The target is a bacterial SCP2 domain-containing protein, or possibly one domain of it: MADIYTPSWYEEVKVAINKKVSQLKDIPEGKWNLAIEIVGDGMSPYVQDNGERHFLVAIDNGSCLWYKEIASDSDGSEIGKLDYRFRGLASVFDSIAAGVLDPIDAALDGSIKVRGDMRFLLRQADQVQALLEAYAKEVTTDWPKGRPPYGNSVEIDPVGEAVSNA

The starting binder is a 120-residue nanobody: QVQLVESGGGLVQAGGSLRLSCAASGSVKSYWGHGWYRQAPGKQREVVATSTFAGGTRYADSVKGRFTISRDNDKNTVDLQMNNLKPEDTADYYCRAIKFESIDDVDYYWGQGTQVTVSS

The predicted pose of the binder on its target:
């Protein structure tokens, strides 16, 4: 059991995904580097309002090799080639991690913006769905600041720090 | 470009009610983030209420139970019903939307604000 978006949590996610991969058929061969870019929305207490948290994931023949957080202002030197970018509001990603929101539906309706070969990703939808359901159900996630639809409001960093109120 | 226009502010006695409305110039989509914020004189802007795709809402502790955020897709508005108003609720109230034009274009839109004054 680990707090969401911590190194211990990433390891539990990786273990759960890789266990499920061993049970699936027709996993495509290949290596893929993915970015998950989480945008603060004033709802999620895990990402500052008007801030971002970024994660990199490496996939090898369906298995997760590693999963790590990087600086949101990184110039991308930590990753050679990105095959997919997934970007959306923090409350959306929190809801996916909690098993409340279907990530394929989120991608299709634009709640998560995707850059990459979407046709290939959609052909793998059953496999992707199975992996994501296992991740949401098999990882015992701690929500120290509340699970969606969250409890009390968290003090949010002032939005005006960046606005200058022109 | 999205424009947000707040309305419904004014002067009200303590214990009274107001309904703020935020009209958007574009169609409000399920993937947008929406919120009401307020700024009292000499204070930093603070979140009052937020609403997201998952259907969840979140309120500042100071307004919980008194304020309700809602979305009206027919009118293309995000509303804030404010009940049992207190002098401490006196502030400029701002609507905020977060919109993705593309994966590289995440935009934060703010309205010009509407003044709420609660007299004791």
């Amino acid at each position: 059991m680990a707090d969401i978006y911590t190194p211990s949590w990433y390891e539990e996610v990786k273990v759960a995904i890789n266990k499920k991969v061993s049970q699936l058929k027709d996993i495509p061969e290949g290596k893929w580097n993915l970015a998950i870019e989480i945008v603060g929305d004033g709802m999620s207490p895990y990402v500052q309002d008007n801030g971002e948290r970024h994660f990199l994931v490496a996939i090898d023949n369906g298995s997760c090799l590693w999963y790590k957080e990087i600086a949101s202002d990184s110039d991308g030197s930590e990753i050679g080639k990105l095959d997919y970018r997934f970007r959306g509001l923090a409350s959306v990603f929190d809801s996916i991690a909690a098993g409340v929101l279907d990530p394929i539906d989120a991608a299709l309706d634009g709640s998560i913006k995707v850059r990459g070969d979407m046709r290939f990703l959609l052909r793998q939808a059953d496999q992707v769905q199975a992996l994501l359901e296992a991740y949401a159900k098999e990882v015992t996630t701690d929500w120290p600041k509340g699970r969606p639809p969250y409890g009390n409001s968290v003090e949010i960093d002032p939005v005006g720090e960046a606005v200058s109120n022109a | 470009q999205v424009q947000l226009v707040e309305s419904g502010g004014g002067l009200v006695q303590a214990g009274g009610s107001l309904r703020l409305s935020c009209a958007a110039s574009g169609s409000v989509k399920s993937y947008w983030g929406h919120g009401w914020y307020r700024q009292a004189p000499g204070k930093q802007r603070e979140v009052v209420a937020t609403s997201t795709f998952a259907g969840g809402t979140r309120y500042a502790d100071s307004v919980k139970g008194r304020f309700t955020i809602s979305r009206d897709n027919d009118k293309n508005t995000v509303d804030l019903q404010m009940n049992n108003l207190k002098p401490e609720d006196t502030a400029d109230y701002y609507c905020r939307a977060i919109k993705f034009e593309s994966i590289d274009d995440v935009d934060y839109y703010w309205g010009q604000g509407t003044q709420v004054t609660v007299s004791s």

The site includes a target loop running from Gly40 to Gly51, with acidic Asp41 and Asp49, and strands bearing Leu89 and basic Arg85, Arg87, Lys113 and Arg115. Numbering is sequential along each chain, without an antibody scheme. All structures and outcomes here are computed, not measured in an assay. Each mutant is compared with the parent sequence, meaning the best design so far.

Problem. Binder Tyr31, in CDR1, has no steady target contact. What does Y31F do to predicted affinity?

Solution. Nothing meaningful, so the parent stays. The pose shifts and binder Arg58 leaves target Pro45, but Phe31 makes no steady contact either. The missing hydroxyl apparently contributes little.

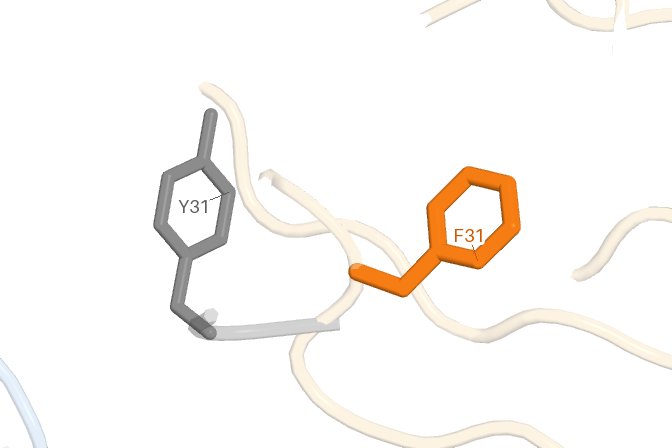
Y31F, with the old binder overlaid on the new pose, the old side chain gray and the new orange; target residues, blue in other close-ups, are too distant to draw. Dashes in these pictures mark polar contacts in a single prediction; the description keeps to bonds found in a majority of the models.

Problem. Binder Asp104, in CDR3, forms salt bridges with target Arg85 and Arg115. What is the expected effect of D104A on binding?

Solution. It is expected to diminish binding. The mutant has no reliable pose, probably because alanine cannot pair with the two positive charges.

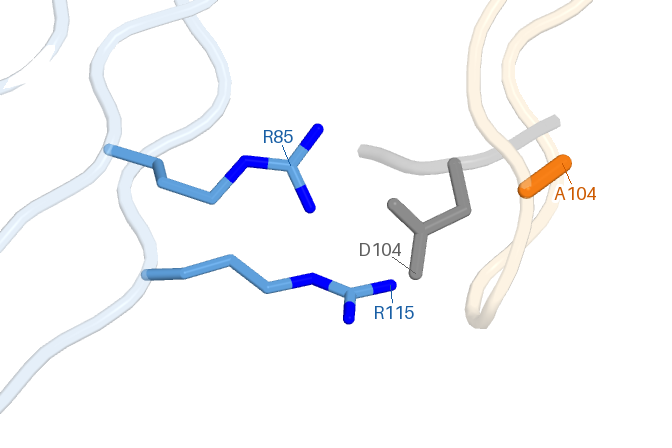
D104A with target Arg85 and Arg115.

Problem. Binder Tyr108, in CDR3, rests against target Asn50. Does Y108S retain less predicted affinity than the parent sequence?

Solution. Yes, far less. The complex cannot be modelled with confidence. Serine keeps a hydroxyl, but presumably cannot replace the ring's reach and broad packing surface.

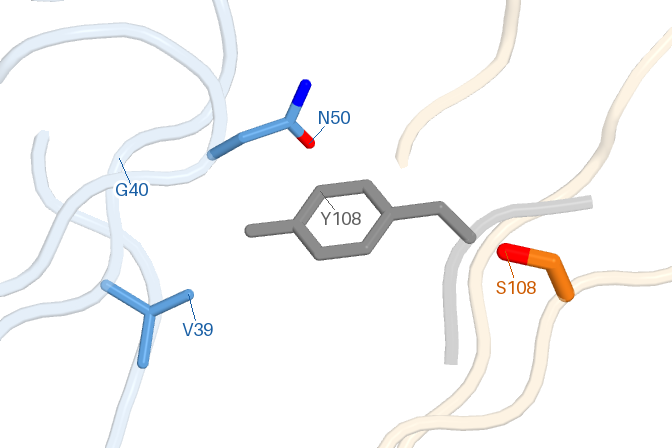
Y108S with target Val39, Gly40 and Asn50.

Problem. Binder Tyr59, in CDR2, only grazes target Ser153. Is Y59D predicted to bind worse?

Solution. No, better, and Y59D is carried forward. Asp59 has no steady target contact, and binder Arg58 loses its packing on target Pro45. The contacts do not explain the gain.

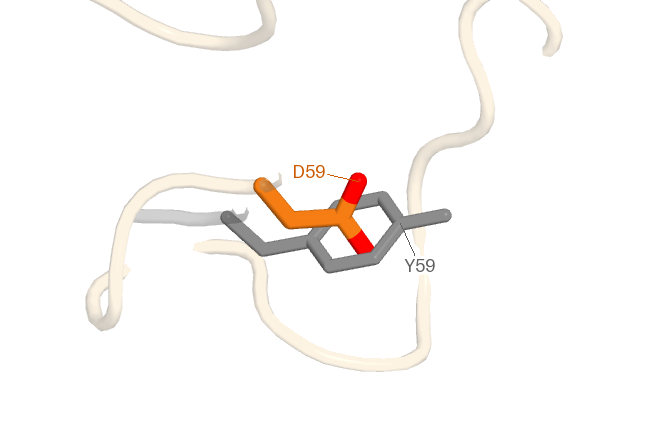
Y59D, with no target residue near enough to draw.

Problem. Binder Tyr108 still lies against target Asn50. Is Y108D a predicted upgrade for binding?

Solution. No, it is a downgrade. Asp108 makes no steady contact, and binder Arg96 loses a hydrogen bond to target Asn50. Aspartate and serine are both short and polar, which suggests that this position needs bulk to reach the loop.

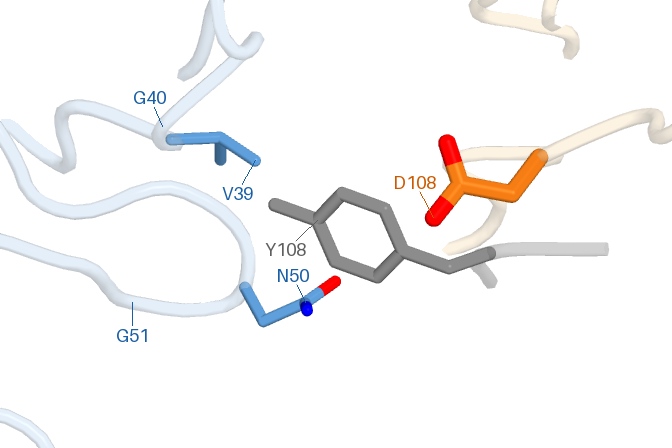
Y108D with target Val39, Gly40, Asn50 and Gly51.

Problem. Binder Arg58, in CDR2, hydrogen-bonds to the backbone of target Met43 and packs against Met43 and Tyr150. Would you expect R58S to destabilise the complex?

Solution. Yes, the complex is likely destabilised. Ser58 merely brushes Met43. It seems too short to deliver the hydrogen bond or lie along Tyr150.

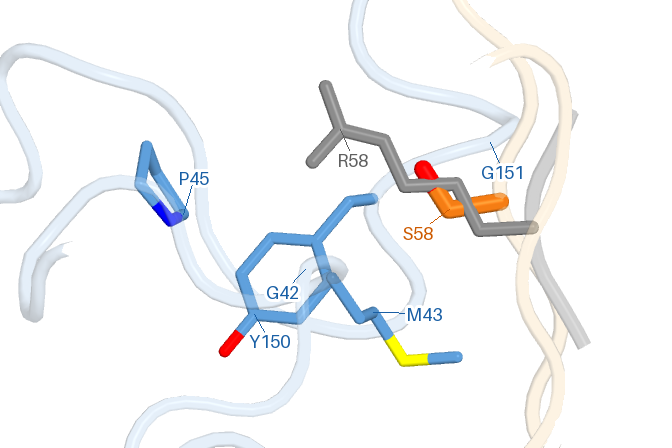
R58S with nearby target residues, including Met43 and Tyr150.

Problem. Binder Arg96, in CDR3, forms a salt bridge with target Asp49 and hydrogen bonds to target Asn50 and the Asp41 backbone. What does R96K do to predicted affinity?

Solution. It lowers it. Lys96 keeps the Asp49 and Asn50 interactions but loses the bond to Asp41. Arginine's forked guanidinium can probably serve more partners at once than lysine's single amino group.

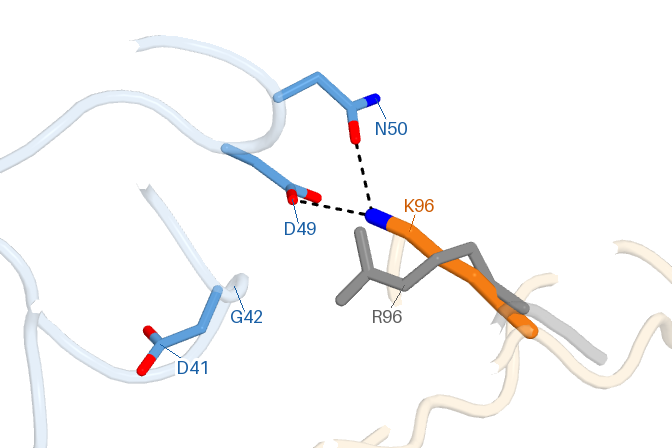
R96K with target Asp41, Gly42, Asp49 and Asn50.

Problem. Binder Asp104 pairs with target Arg85 and Arg115. How is D104T expected to affect binding?

Solution. It is expected to diminish binding greatly, and no dependable pose emerges. Threonine is polar but, like alanine, uncharged, so both results point to a need for the carboxylate.

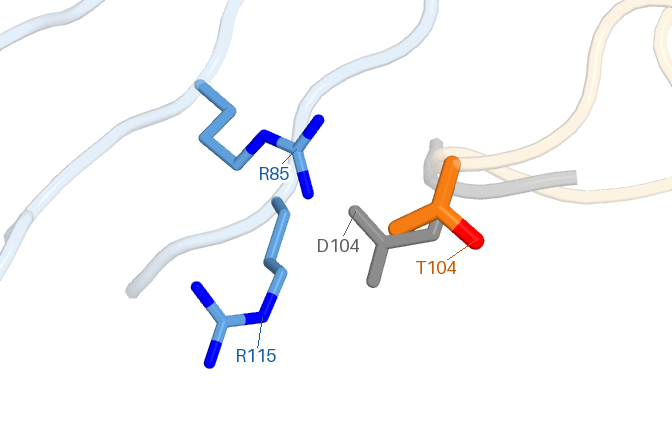
D104T with target Arg85 and Arg115.

Problem. Binder Ile98, in CDR3, packs against target Asp41 and Leu89. Does I98H retain less predicted affinity than the parent sequence?

Solution. Yes, much less, and the binder's placement becomes uncertain. A flat, polar imidazole is probably a poor substitute for a branched hydrocarbon beside Leu89.

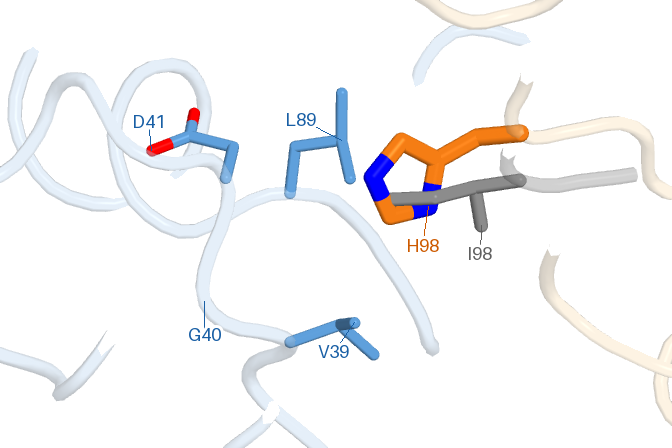
I98H with target Val39, Gly40, Asp41 and Leu89.

Problem. Binder Ile103, in CDR3, packs among target Arg85, Arg87, Lys113, Val114 and Arg115, and its backbone hydrogen-bonds to Arg87. Is I103W predicted to bind worse?

Solution. Yes, far worse, with no trustworthy pose. The hydrocarbon stems of arginine and lysine can cradle an isoleucine, but the space between them is likely too tight for an indole.

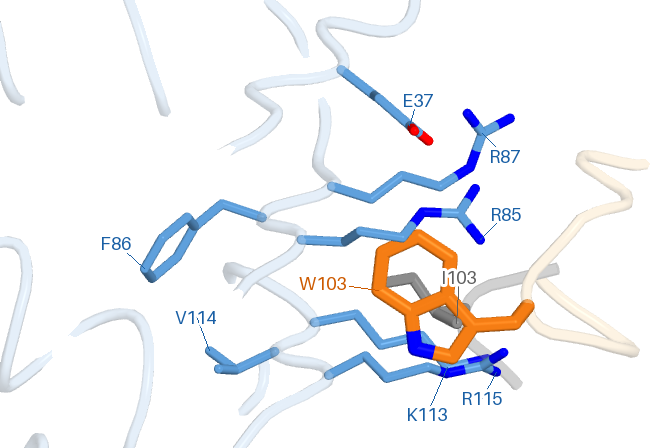
I103W with nearby target residues, including Arg85, Arg87, Lys113, Val114 and Arg115.

Problem. Binder Phe100, in CDR3, leans on target Lys113 in the parent sequence. Is F100W a predicted upgrade for binding?

Solution. No, it is a large downgrade. The mutant cannot be placed confidently on the target. Both residues are aromatic, so tryptophan's larger size is a plausible cause.

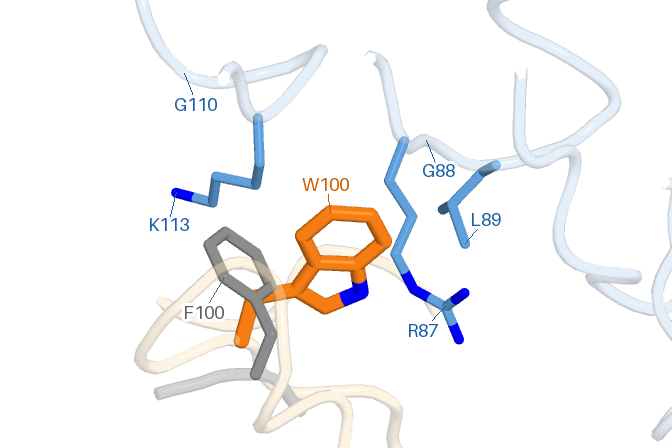
F100W with target Arg87, Gly88, Leu89, Gly110 and Lys113.

Problem. Binder Thr52, in CDR2, contacts target Met43 and Leu89. Would you expect T52V to destabilise the complex?

Solution. No, the complex is likely stabilised, and T52V joins Y59D in the parent sequence. Val52 keeps both contacts and adds packing on target Asp41. Replacing a hydroxyl with a methyl preserves the shape while probably suiting the two nonpolar neighbours better.

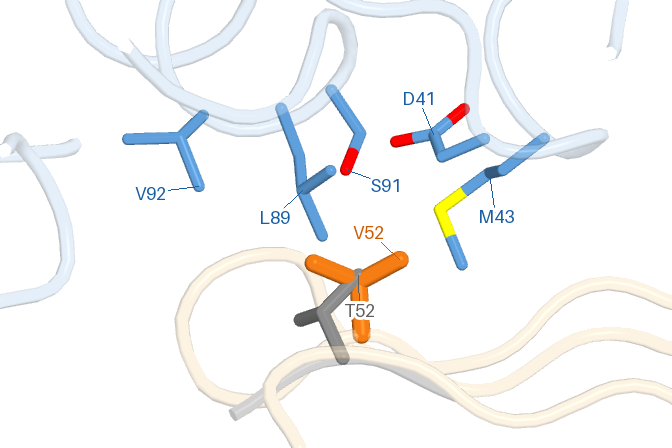
T52V with nearby target residues, including Asp41, Met43 and Leu89.

Problem. Binder Val106, in CDR3, packs against target Val39 and Arg87. What does V106Y do to predicted affinity?

Solution. Affinity holds steady, and the change is not kept. Tyr106 retains both contacts and also packs on and hydrogen-bonds to target Glu52. There appears to be room for a ring, but the new bond may merely replace one with water.

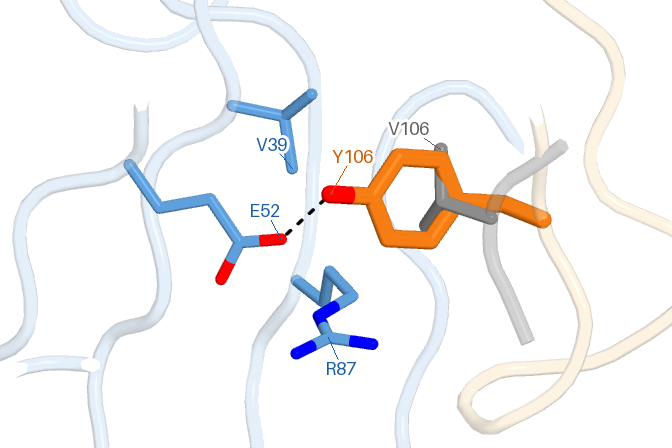
V106Y with target Val39, Glu52 and Arg87.

Problem. Binder Thr50, in CDR2, sits against target Gly42 and Met43. What effect on binding is expected from T50I?

Solution. Essentially none, so threonine stays. Ile50 touches the same residues, while binder Trp32 loses its packing on target Leu89 and binder Tyr37 its packing on target Asp49. Those losses may offset any benefit from the added hydrocarbon.

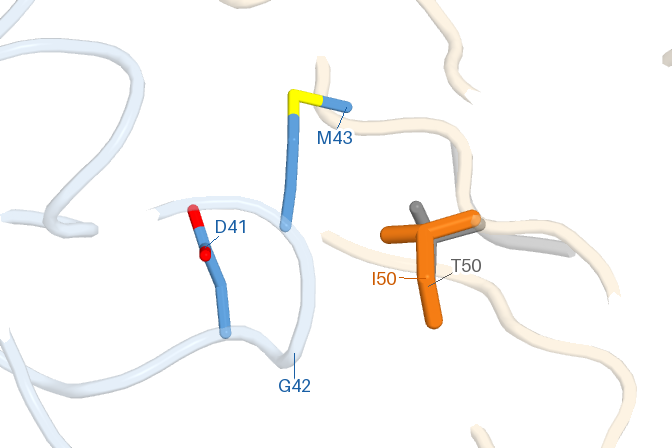
T50I with target Asp41, Gly42 and Met43.

Problem. Binder Gly33, in CDR1, makes only faint contact with target Leu89. Does G33R retain less predicted affinity than the parent sequence?

Solution. Yes, far less. Arg33 gains a salt bridge to target Asp41, a hydrogen bond to Ser91 and packing on Leu89. However, the pose shifts: binder Trp32 leaves target Leu89 and Lys113, and binder Val52 leaves Asp41. Making room for arginine seems to cost more than its contacts repay.

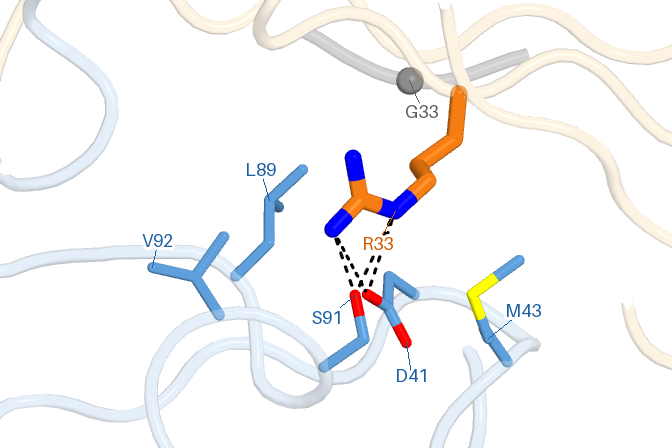
G33R with nearby target residues, including Asp41, Leu89 and Ser91.

Problem. Binder Gly55, in CDR2, lightly touches target Met43 and Ser91. Is G55V predicted to bind worse?

Solution. No, far better, and G55V enters the parent sequence. Val55 packs against target Met43, Ser91 and Val92. The backbone of binder Phe100 gains a hydrogen bond to target Lys113, though binder Trp32 and Val106 lose their packing on target Leu89 and Arg87, respectively. Valine probably fills a largely nonpolar space that glycine leaves empty.

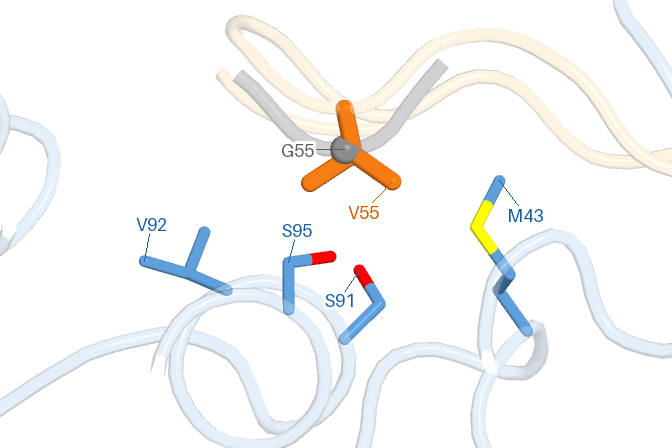
G55V with target Met43, Ser91, Val92 and Ser95.

Problem. Binder Thr57, in CDR2, skims target Met43, Ser153 and Val154. Is T57S a predicted upgrade for binding?

Solution. No, it is a sideways move and is not kept. Ser57 forms a backbone-to-backbone hydrogen bond with Val154, with no evident payoff. Threonine's extra methyl seems to matter little here.

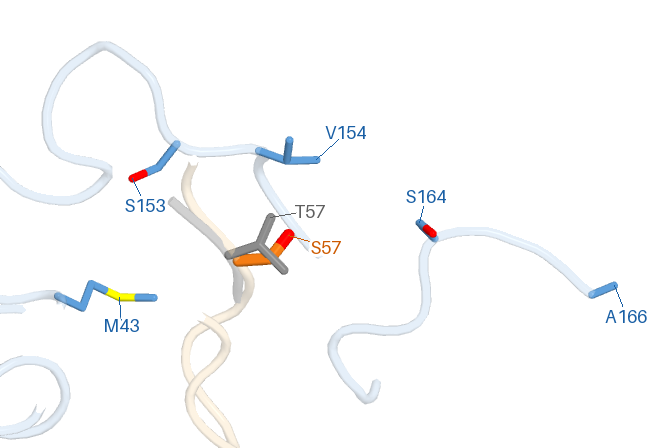
T57S with nearby target residues, including Met43, Ser153 and Val154.

Problem. Binder Arg58 still bonds to the backbone of target Met43 and packs on Met43 and Tyr150. Would you expect R58K to destabilise the complex?

Solution. No, stability likely stays the same, and arginine remains. Lys58 reproduces all these interactions. Taken with R58S, this suggests that a long, positively charged hydrogen-bond donor is enough.

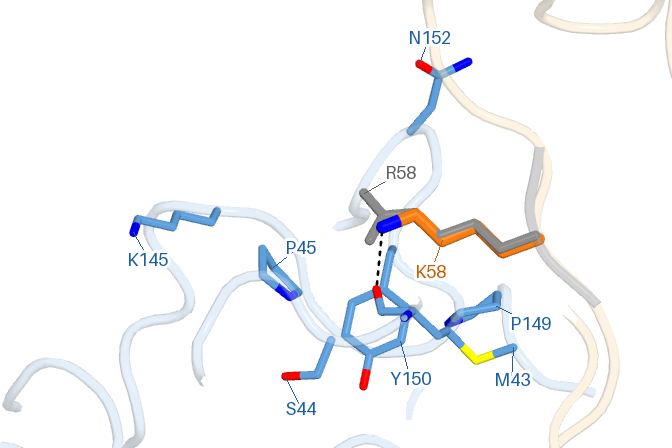
R58K with nearby target residues, including Met43 and Tyr150.

The best design overall is T52V+G55V+Y59D, which has a confidently modelled interface and is predicted to bind far better than the start: QVQLVESGGGLVQAGGSLRLSCAASGSVKSYWGHGWYRQAPGKQREVVATSVFAVGTRDADSVKGRFTISRDNDKNTVDLQMNNLKPEDTADYYCRAIKFESIDDVDYYWGQGTQVTVSS

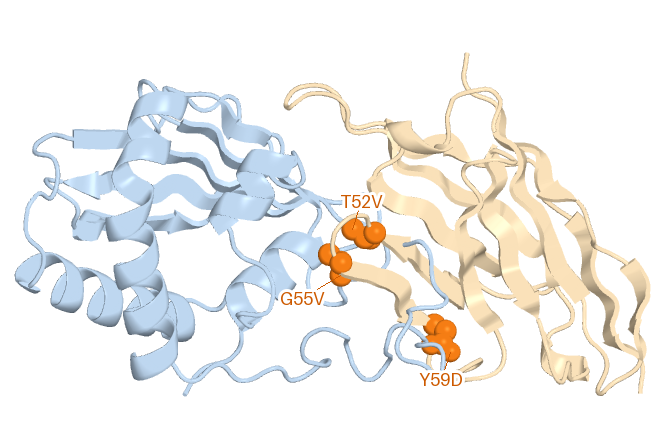
The final complex, with the target pale blue, the binder pale orange and the changed side chains as orange spheres.

For this target, the predictions favor a CDR3 that matches both charge and shape. Binder position 104 wants an acidic side chain facing target Arg85 and Arg115, and position 96 wants arginine to span target Asp49 and the Asp41 backbone. Binder Ile98 against target Leu89, Phe100 against target Lys113 and Ile103 among the basic strand residues supply nonpolar packing, while Tyr108 provides a ring that reaches target Asn50.

In CDR2, the predictions favor compact hydrophobic side chains around target Met43: valine at binder position 52 and, with the largest gain, at 55. Position 58 needs a long donor, either arginine or lysine. Aspartate is favored over tyrosine at 59 for unclear reasons, although its backbone hydrogen-bonds to target Asn152 in the final model. Binder positions 31, 50, 57 and 106 tolerate the one change tried at each.

The predictions argue against removing the charge at binder position 104, putting short polar residues at 58 or 108, and using lysine at 96, histidine at 98, tryptophan at 100 or 103, or arginine at 33. New contacts appear most useful when they fill available space and leave the pose in place.